# Nanobody design against a NifU N-terminal domain protein

The target was a NIF system FeS cluster assembly protein containing a NifU N-terminal domain, a fold known as a scaffold for building iron-sulfur clusters.

Target sequence: MAYEGYSEKMMDHFANPRNVGEIPDASGVGNVGNPVCGDIMRMYIKVDGDRIVDAKFKTFGCGAAIATSSMVTELVKGKTVDEALKISNHAVADALGGLPPKKLHCSVLAEQGLRSAIHDYQRKRKD

Starting nanobody sequence: EVQLVESGGGLVKPGGSLRLSCAASGFISRILLSAWFRQAPGKEREFVSAIDFDGDTEYADSVKGRFTISRDNAKNSLYLQMNSLRAEDTAVYYCAAKVLTRRGGRIYLEEVWGQGTLVTVSS

In silico complex, binder last:
């Protein structure tokens, strides 16, 4: 389809999303969105040592949020918490092969969900 | 197999309106992206409008404000309302979609095209 911003990779991650679900004993859980309007992102991370060993998500909202959350959860596995905090919304969009301009906010939502999960983990660890 | 069938083309005077329809049939798990394209004689096929899985729409600059894309998910149907038609809108209009189909327990992303419907804008 000759229509800008809908890469095959982005559509694959929407159609076959990776890491959908919950982690029962997650190290951190992040929530982003407005529950009143139904746009909700919940992200789960499992940390072992200083590395994220598992990541999963649930979202109730737009399909672009599915694709971006699928990608970000793939990008963070094996990374340290500090490395994961450096993943930007633009890096997620680039990894998907681009996003239509109207959908760039979904990469921001995925980034915020990840950061929220990491901050929850860090808060629970307080020294 | 998934098929797309356009209807609603015809002859209309400049300034007039037409509504194109596109009906999808076959075993479709989900429609991800639906679009209208057009091809005038001697020209390459060009993008007209699209609506995606979130309901977000896009329009070519040449049709913005005159054409409206819409869909009926219950009927797997796509529409193009064309107002304020001009001679340069004369073309064969094609419906296209990116759809999910299930085969052998797996989900596949497929691109499907209709056969086209002729729109002629002439006095």
């Amino acid at each position: 389809m000759a229509y800008e911003g809908y890469s095959e990779k982005m559509m694959d991650h929407f159609a076959n999303p990776r890491n959908v679900g919950e982690i029962p004993d997650a190290s951190g859980v992040g929530n982003v969105g407005n529950p009143v309007c139904g746009d909700i992102m919940r992200m789960y991370i499992k940390v072992d040592g200083d590395r994220i060993v598992d990541a999963k998500f649930k979202t109730f909202g737009c399909g672009a949020a599915i694709a971006t959350s699928s990608m970000v959860t793939e990008l963070v596995k094996g990374k340290t918490v500090d490395e994961a905090l450096k993943i930007s919304n633009h890096a997620v969009a680039d990894a998907l092969g681009g996003l239509p301009p109207k959908k760039l906010h979904c990469s921001v939502l995925a980034e915020q969900g990840l950061r929220s999960a990491i901050h929850d983990y860090q808060r629970k660890r307080k020294d | 197999e998934v098929q797309l069938v356009e209807s609603g083309g015809g002859l209309v005077k400049p300034g007039g309106s037409l509504r194109l329809s596109c009906a999808a049939s076959g075993f479709i798990s989900r429609i991800l992206l639906s679009a209208w394209f057009r091809q005038a004689p001697g020209k390459e096929r060009e993008f007209v409008s699209a609506i995606d899985f979130d309901g977000d729409t896009e329009y070519a600059d040449s049709v913005k404000g005159r054409f409206t894309i819409s869909r009926d998910n219950a009927k797997n149907s796509l529409y193009l309302q064309m107002n304020s038609l001009r001679a340069e809108d004369t073309a064969v209009y094609y419906c296209a979609a990116k759809v999910l189909t299930r085969r052998g327990g797996r989900i596949y992303l497929e691109e499907v095209w209709g056969q086209g419907t002729l729109v002629t804008v002439s006095s």

The site comprised the target's N-terminal loop (Met1 to Tyr6), the following helix and loop (Met10 to Arg18), the region around Gly63, and a helical stretch from Lys102 to Cys106. Numbering is sequential along each chain and follows no antibody scheme.

All structures and outcomes here were computed, and real binding may differ. Each trial applied one or more swaps to the template, meaning the best design up to that point.

## CDR1 and the target's N-terminal region

In trial 1, L32F in CDR1 was predicted to boost binding greatly. The starting nanobody could not be placed reliably on the target, whereas Phe32 settled against target Tyr6, Met10, Met11 and Phe14. A broad ring probably covered this hydrophobic patch better than leucine. The variant became the template.

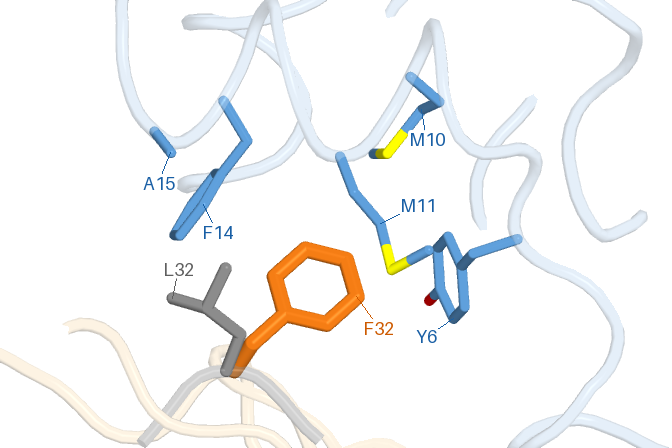
L32F beside target Tyr6, Met10, Met11 and Phe14, with the old side chain gray, the new one orange and target residues blue. The close-ups each come from a single predicted structure, whose polar contacts are dashed; the text goes by what most predictions agree on, which may be fewer bonds.

Trial 2 paired L33Y in CDR1 with K98N in CDR3 and was predicted to diminish binding sharply. Leu33 had rested on target Tyr3 and Tyr6, while Lys98 lay against Tyr3 and hydrogen-bonded to its backbone. The variant had no dependable pose, perhaps because tyrosine was too bulky or asparagine too short.

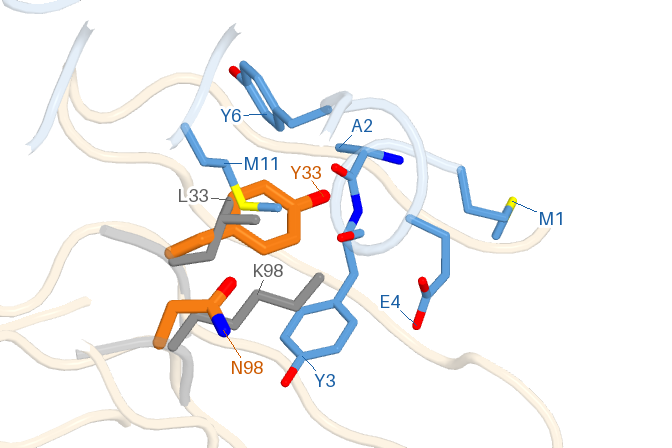
L33Y+K98N laid onto the template's pose, near target Tyr3 and Tyr6.

## CDR2 and neighboring positions

With D52E in CDR2, the trial 3 variant was predicted to bind far more weakly. Asp52 had formed a hydrogen bond with target Tyr6 and a salt bridge with Lys103. Glutamate kept the charge but left the binding mode uncertain, suggesting that its extra methylene fitted poorly in this template.

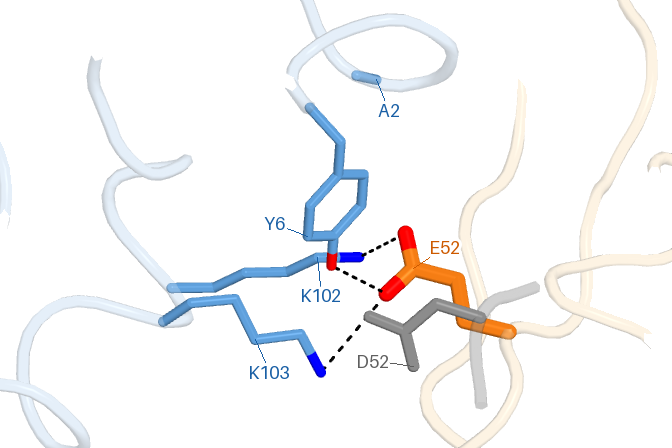
D52E near target Tyr6, Lys102 and Lys103.

Trial 4, L33Q+Y59N+L109T, left predicted binding essentially unchanged. Gln33 preserved the packing against target Tyr3 and Tyr6 and added a hydrogen bond to the Ala2 backbone. In CDR2, Asn59 gave up only a glancing contact with target Met1, and in CDR3, Thr109 touched target Met11 as leucine had. The swaps were not kept.

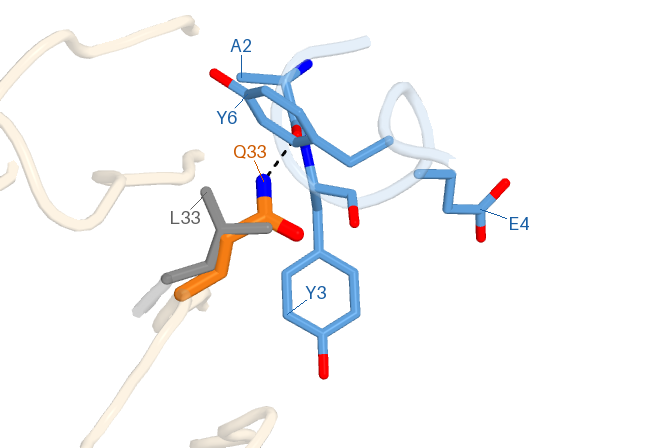
L33Q near target Ala2, Tyr3 and Tyr6.

F53L, in trial 5, was predicted to diminish binding severely. The CDR2 ring had spanned the site, touching target Tyr6, Met10 and Phe14 as well as Gly63, Ala64 and Lys103. Leucine yielded no convincing complex, so hydrophobicity without the ring's size and shape was apparently insufficient.

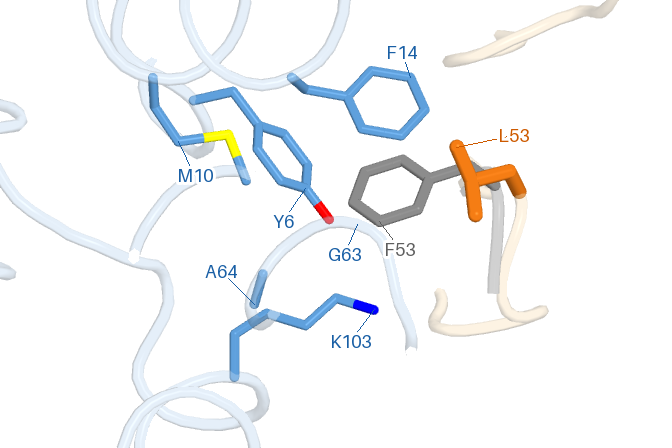
F53L among target Tyr6, Met10, Phe14, Gly63, Ala64 and Lys103.

Trial 6 combined L33V+F53R+D54V, and the variant was predicted to bind much more weakly. It had no reliable orientation. Besides shortening residue 33, the swaps replaced the ring with a positive charge near target Lys103 and removed Asp54, which had paired with that lysine and hydrogen-bonded to the target's Gly63 backbone. Lost packing and charge repulsion were both plausible causes.

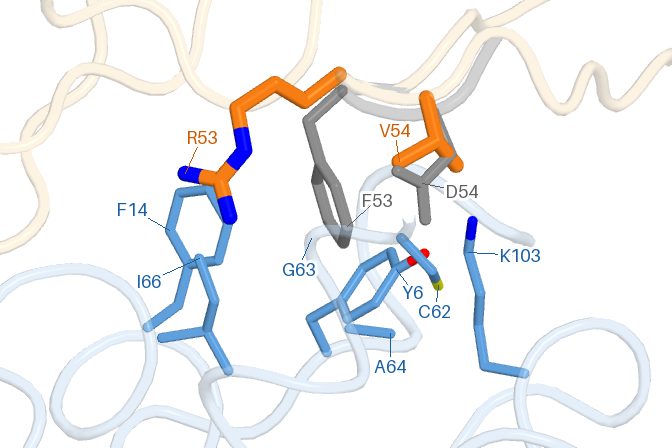
F53R+D54V laid onto the template's pose, near target Phe14, Gly63 and Lys103.

## CDR1 and CDR3 around target Ala15

In trial 7, L33Q+L100P+I107N was predicted to boost binding. In CDR3, Pro100 touched only target Ala15, where leucine had also reached Phe14. Asn107 retained isoleucine's main-chain hydrogen bond to target Asn16, while adding packing against Ala15 and a hydrogen bond to its backbone.

The nanobody also shifted. Its Arg30 now bonded to the backbone of target Phe14 and Ala15 and leaned on Pro17, while its residue 33 and framework Phe37 and Phe47 lost contacts with the target's N-terminal loop. The new hydrogen bonds may have outweighed those losses, although no single swap could be credited. All three entered the template.

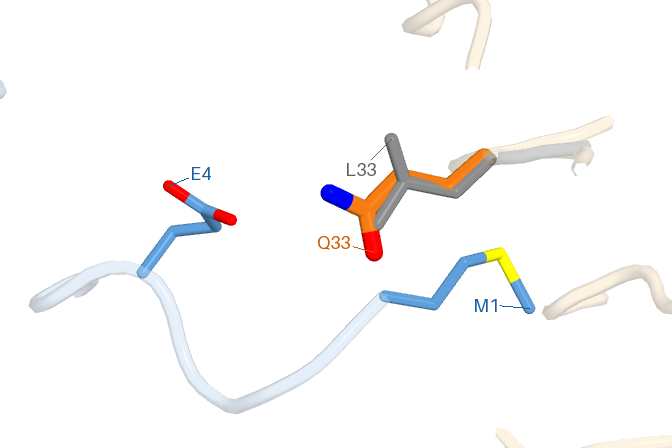
L33Q near target Met1 and Glu4, with the old binder laid onto the new pose.

Trial 8, R30W+F32V+A97W, was predicted to diminish binding greatly, and no clear pose emerged. Tryptophan was unlikely to reproduce Arg30's hydrogen bonds, and valine offered less surface than Phe32 to target Tyr6, Met10 and Phe14. Ala97 in CDR3 had made no lasting target contact, but bulk there might have disturbed the nanobody itself.

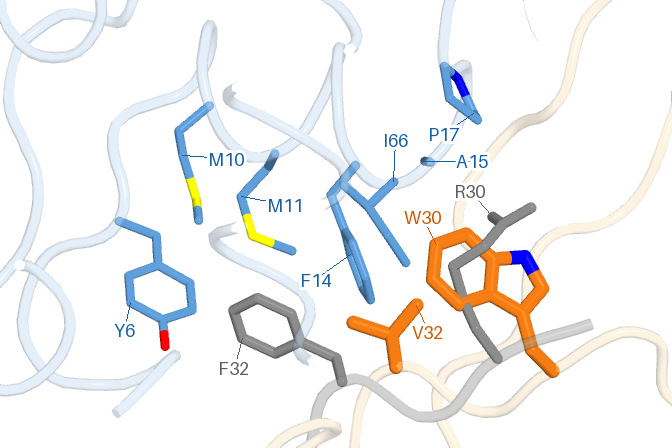
R30W+F32V near target Tyr6, Met10, Phe14, Ala15 and Pro17.

The CDR3 variant N107Y+E111D of trial 9 was predicted to bind far more weakly. Tyr107 still touched target Ala15 and bonded to Asn16, but lacked asparagine's hydrogen bond to the Ala15 backbone. Residue 111, previously free, only grazed target Tyr3. Elsewhere, binder Arg30 left target Pro17 and binder Asp54 lost a hydrogen bond to target His105. New packing on the target's N-terminal tyrosines apparently did not compensate.

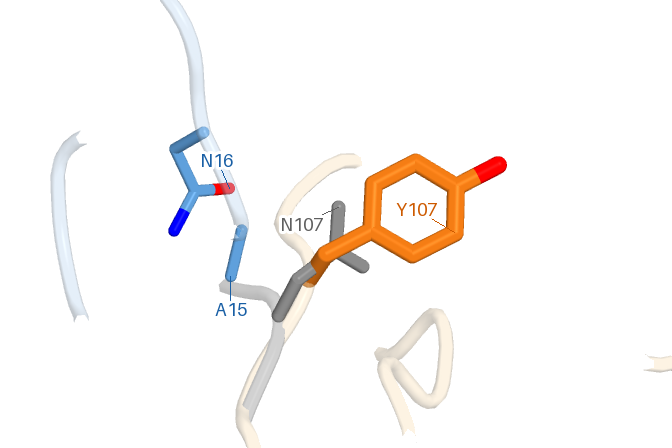
N107Y beside target Ala15 and Asn16.

L109D+E111A, in trial 10, was predicted to diminish binding steeply. Leu109 had covered target Met11 and Ala15, a nonpolar surface ill suited to a carboxylate, and Asp109 made no stable contact. The pose moved, costing binder Arg30 its hydrogen bonds to the target backbone. Because residue 111 stayed off the target in both forms, losing leucine was the likelier cause.

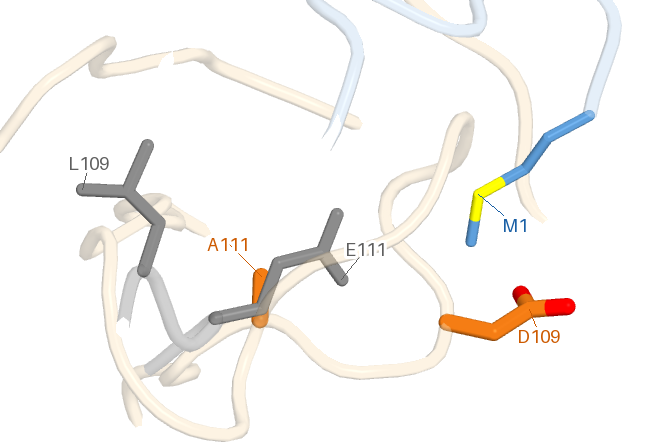
L109D+E111A with target Met1, the old binder laid onto the new pose.

## The acidic face of CDR2 and nearby loops

Trial 11 introduced D52E+K98L, and the variant was predicted to bind more tightly. Glu52 maintained the salt bridge to target Lys103 and hydrogen-bonded to Tyr6, which Asp52 no longer did in this template. Leu98 packed against target Tyr3, where Lys98 had fallen out of contact, and binder Glu58 gained a salt bridge to target Lys102. Both swaps were carried forward.

The same D52E swap had been strongly unfavorable in trial 3. The shifted pose may have made room for the longer acid, or Leu98 may have offset its cost.

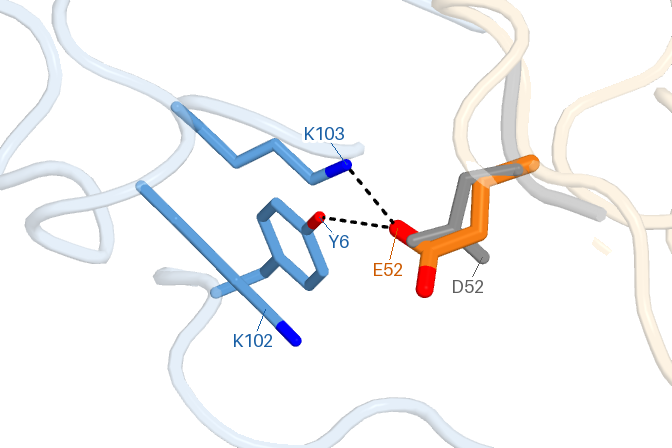
D52E beside target Tyr6, Lys102 and Lys103.

In trial 12, D56N+N107Y was predicted to diminish binding greatly, leaving no trustworthy pose. The first swap neutralized a CDR2 salt-bridge partner of target Lys103. The second replaced the asparagine bonded to the target's Ala15 backbone. Tyr107 had thus accompanied two large setbacks, although neither isolated its effect.

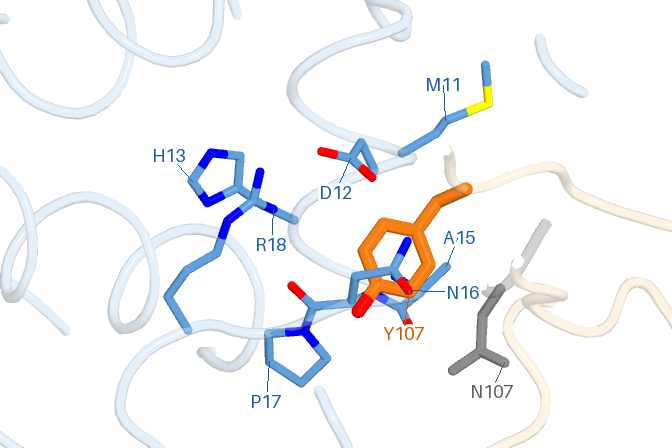
N107Y laid onto the template's pose, near target Ala15 and Asn16.

Trial 13, R30V+D54V+N107V, gave a variant predicted to bind much more weakly. Arg30 and Asn107 had held the target backbone around Ala15, while Asp54 had engaged target Lys103 and His105. Valine side chains form neither hydrogen bonds nor salt bridges, which probably explained why no well-defined complex remained.

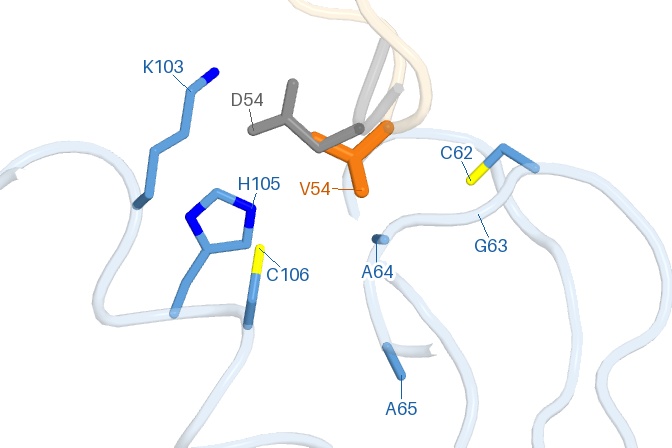
D54V laid onto the template's pose, near target Ala64, Lys103 and His105.

## CDR3 and the adjoining CDR1 surface

E110D, in trial 14, made no appreciable difference to predicted binding. Neither acid made sustained contact with the target, so side-chain length presumably mattered little. The template kept Glu110.

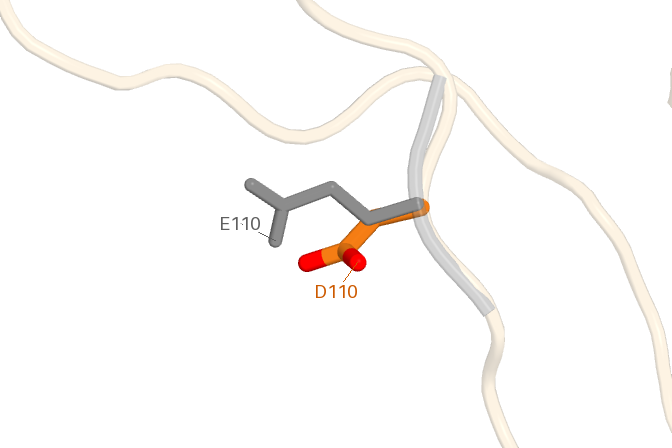
E110D, with no target residue close enough to draw.

In trial 15, P100Y was predicted to diminish binding sharply. Tyrosine reached target Phe14 in addition to Ala15, but binder Phe32 lost target Met10, and binder Leu109 lost target Met11 and Phe14. The large ring may have displaced its neighbors at a position that had accommodated leucine and proline.

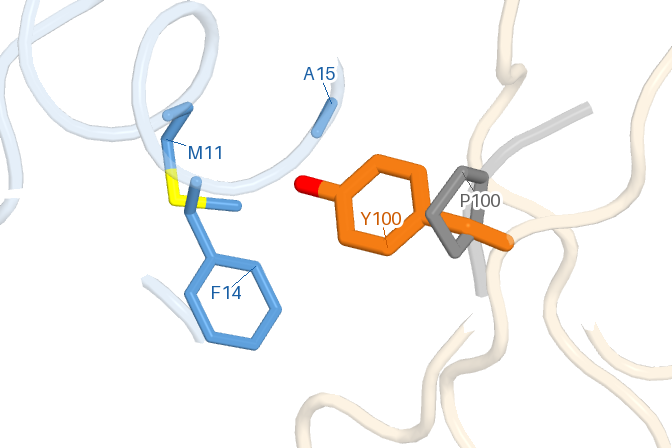
P100Y beside target Met11, Phe14 and Ala15.

The trial 16 variant, Q33S+L98Y+E111V, was predicted to bind far more weakly and could not be positioned with confidence. In the template, Gln33 and Glu111 touched target Met1, Gln33 bonded to the target's Ala2 backbone, and Leu98 lay on target Tyr3. Shortening two side chains while enlarging the third probably spoiled this fit.

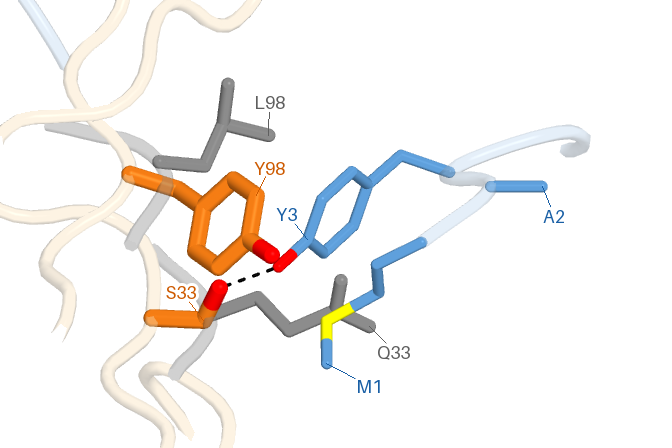
Q33S+L98Y near target Met1, Ala2 and Tyr3.

Trial 17, F32P+L98K, was predicted to diminish binding severely, with no settled pose. Proline removed the ring that had covered target Tyr6, Met10 and Phe14, and may also have distorted CDR1. Lysine returned a charge to the position facing target Tyr3.

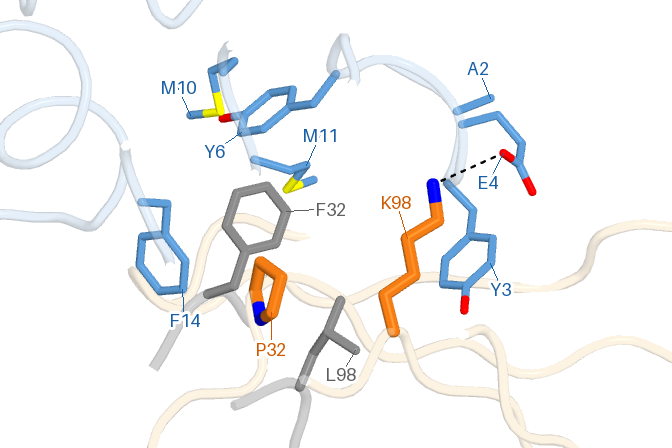
F32P+L98K near target Tyr3, Tyr6, Met10 and Phe14.

## The whole interface

The best design came from trial 11. It carried L32F+L33Q+D52E+K98L+L100P+I107N, had a confidently modelled interface, and was predicted to bind far more tightly than the starting nanobody.

Final sequence: EVQLVESGGGLVKPGGSLRLSCAASGFISRIFQSAWFRQAPGKEREFVSAIEFDGDTEYADSVKGRFTISRDNAKNSLYLQMNSLRAEDTAVYYCAALVPTRRGGRNYLEEVWGQGTLVTVSS

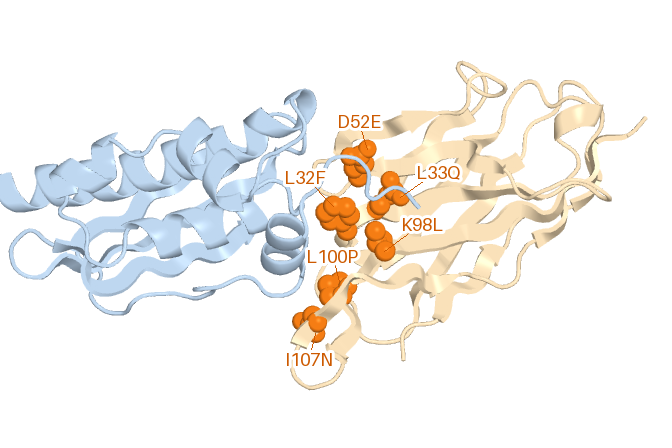
The final complex, with the target pale blue, the binder pale orange and side chains that differ from the start as orange spheres.

The predictions favored an aromatic center, with binder Phe32 and Phe53 against target Tyr6, Met10 and Phe14. Single swaps supported phenylalanine over leucine at both positions.

Evidence for the surrounding positions came mostly from contacts and combined swaps. It favored acids at binder positions 52, 54, 56 and 58 facing target Lys102 and Lys103, with the preferred length at 52 apparently depending on context. Binder Arg30 and Asn107 supplied hydrogen bonds to the target backbone around Ala15, and Gln33 did so at target Ala2. Leucines at 98 and 109 and a compact proline at 100 covered nonpolar surface.

The predictions disfavored shrinking the central rings, neutralizing the CDR2 acids, replacing hydrogen-bonding side chains with hydrophobic ones, placing a charge at 109, and crowding position 100 with tyrosine.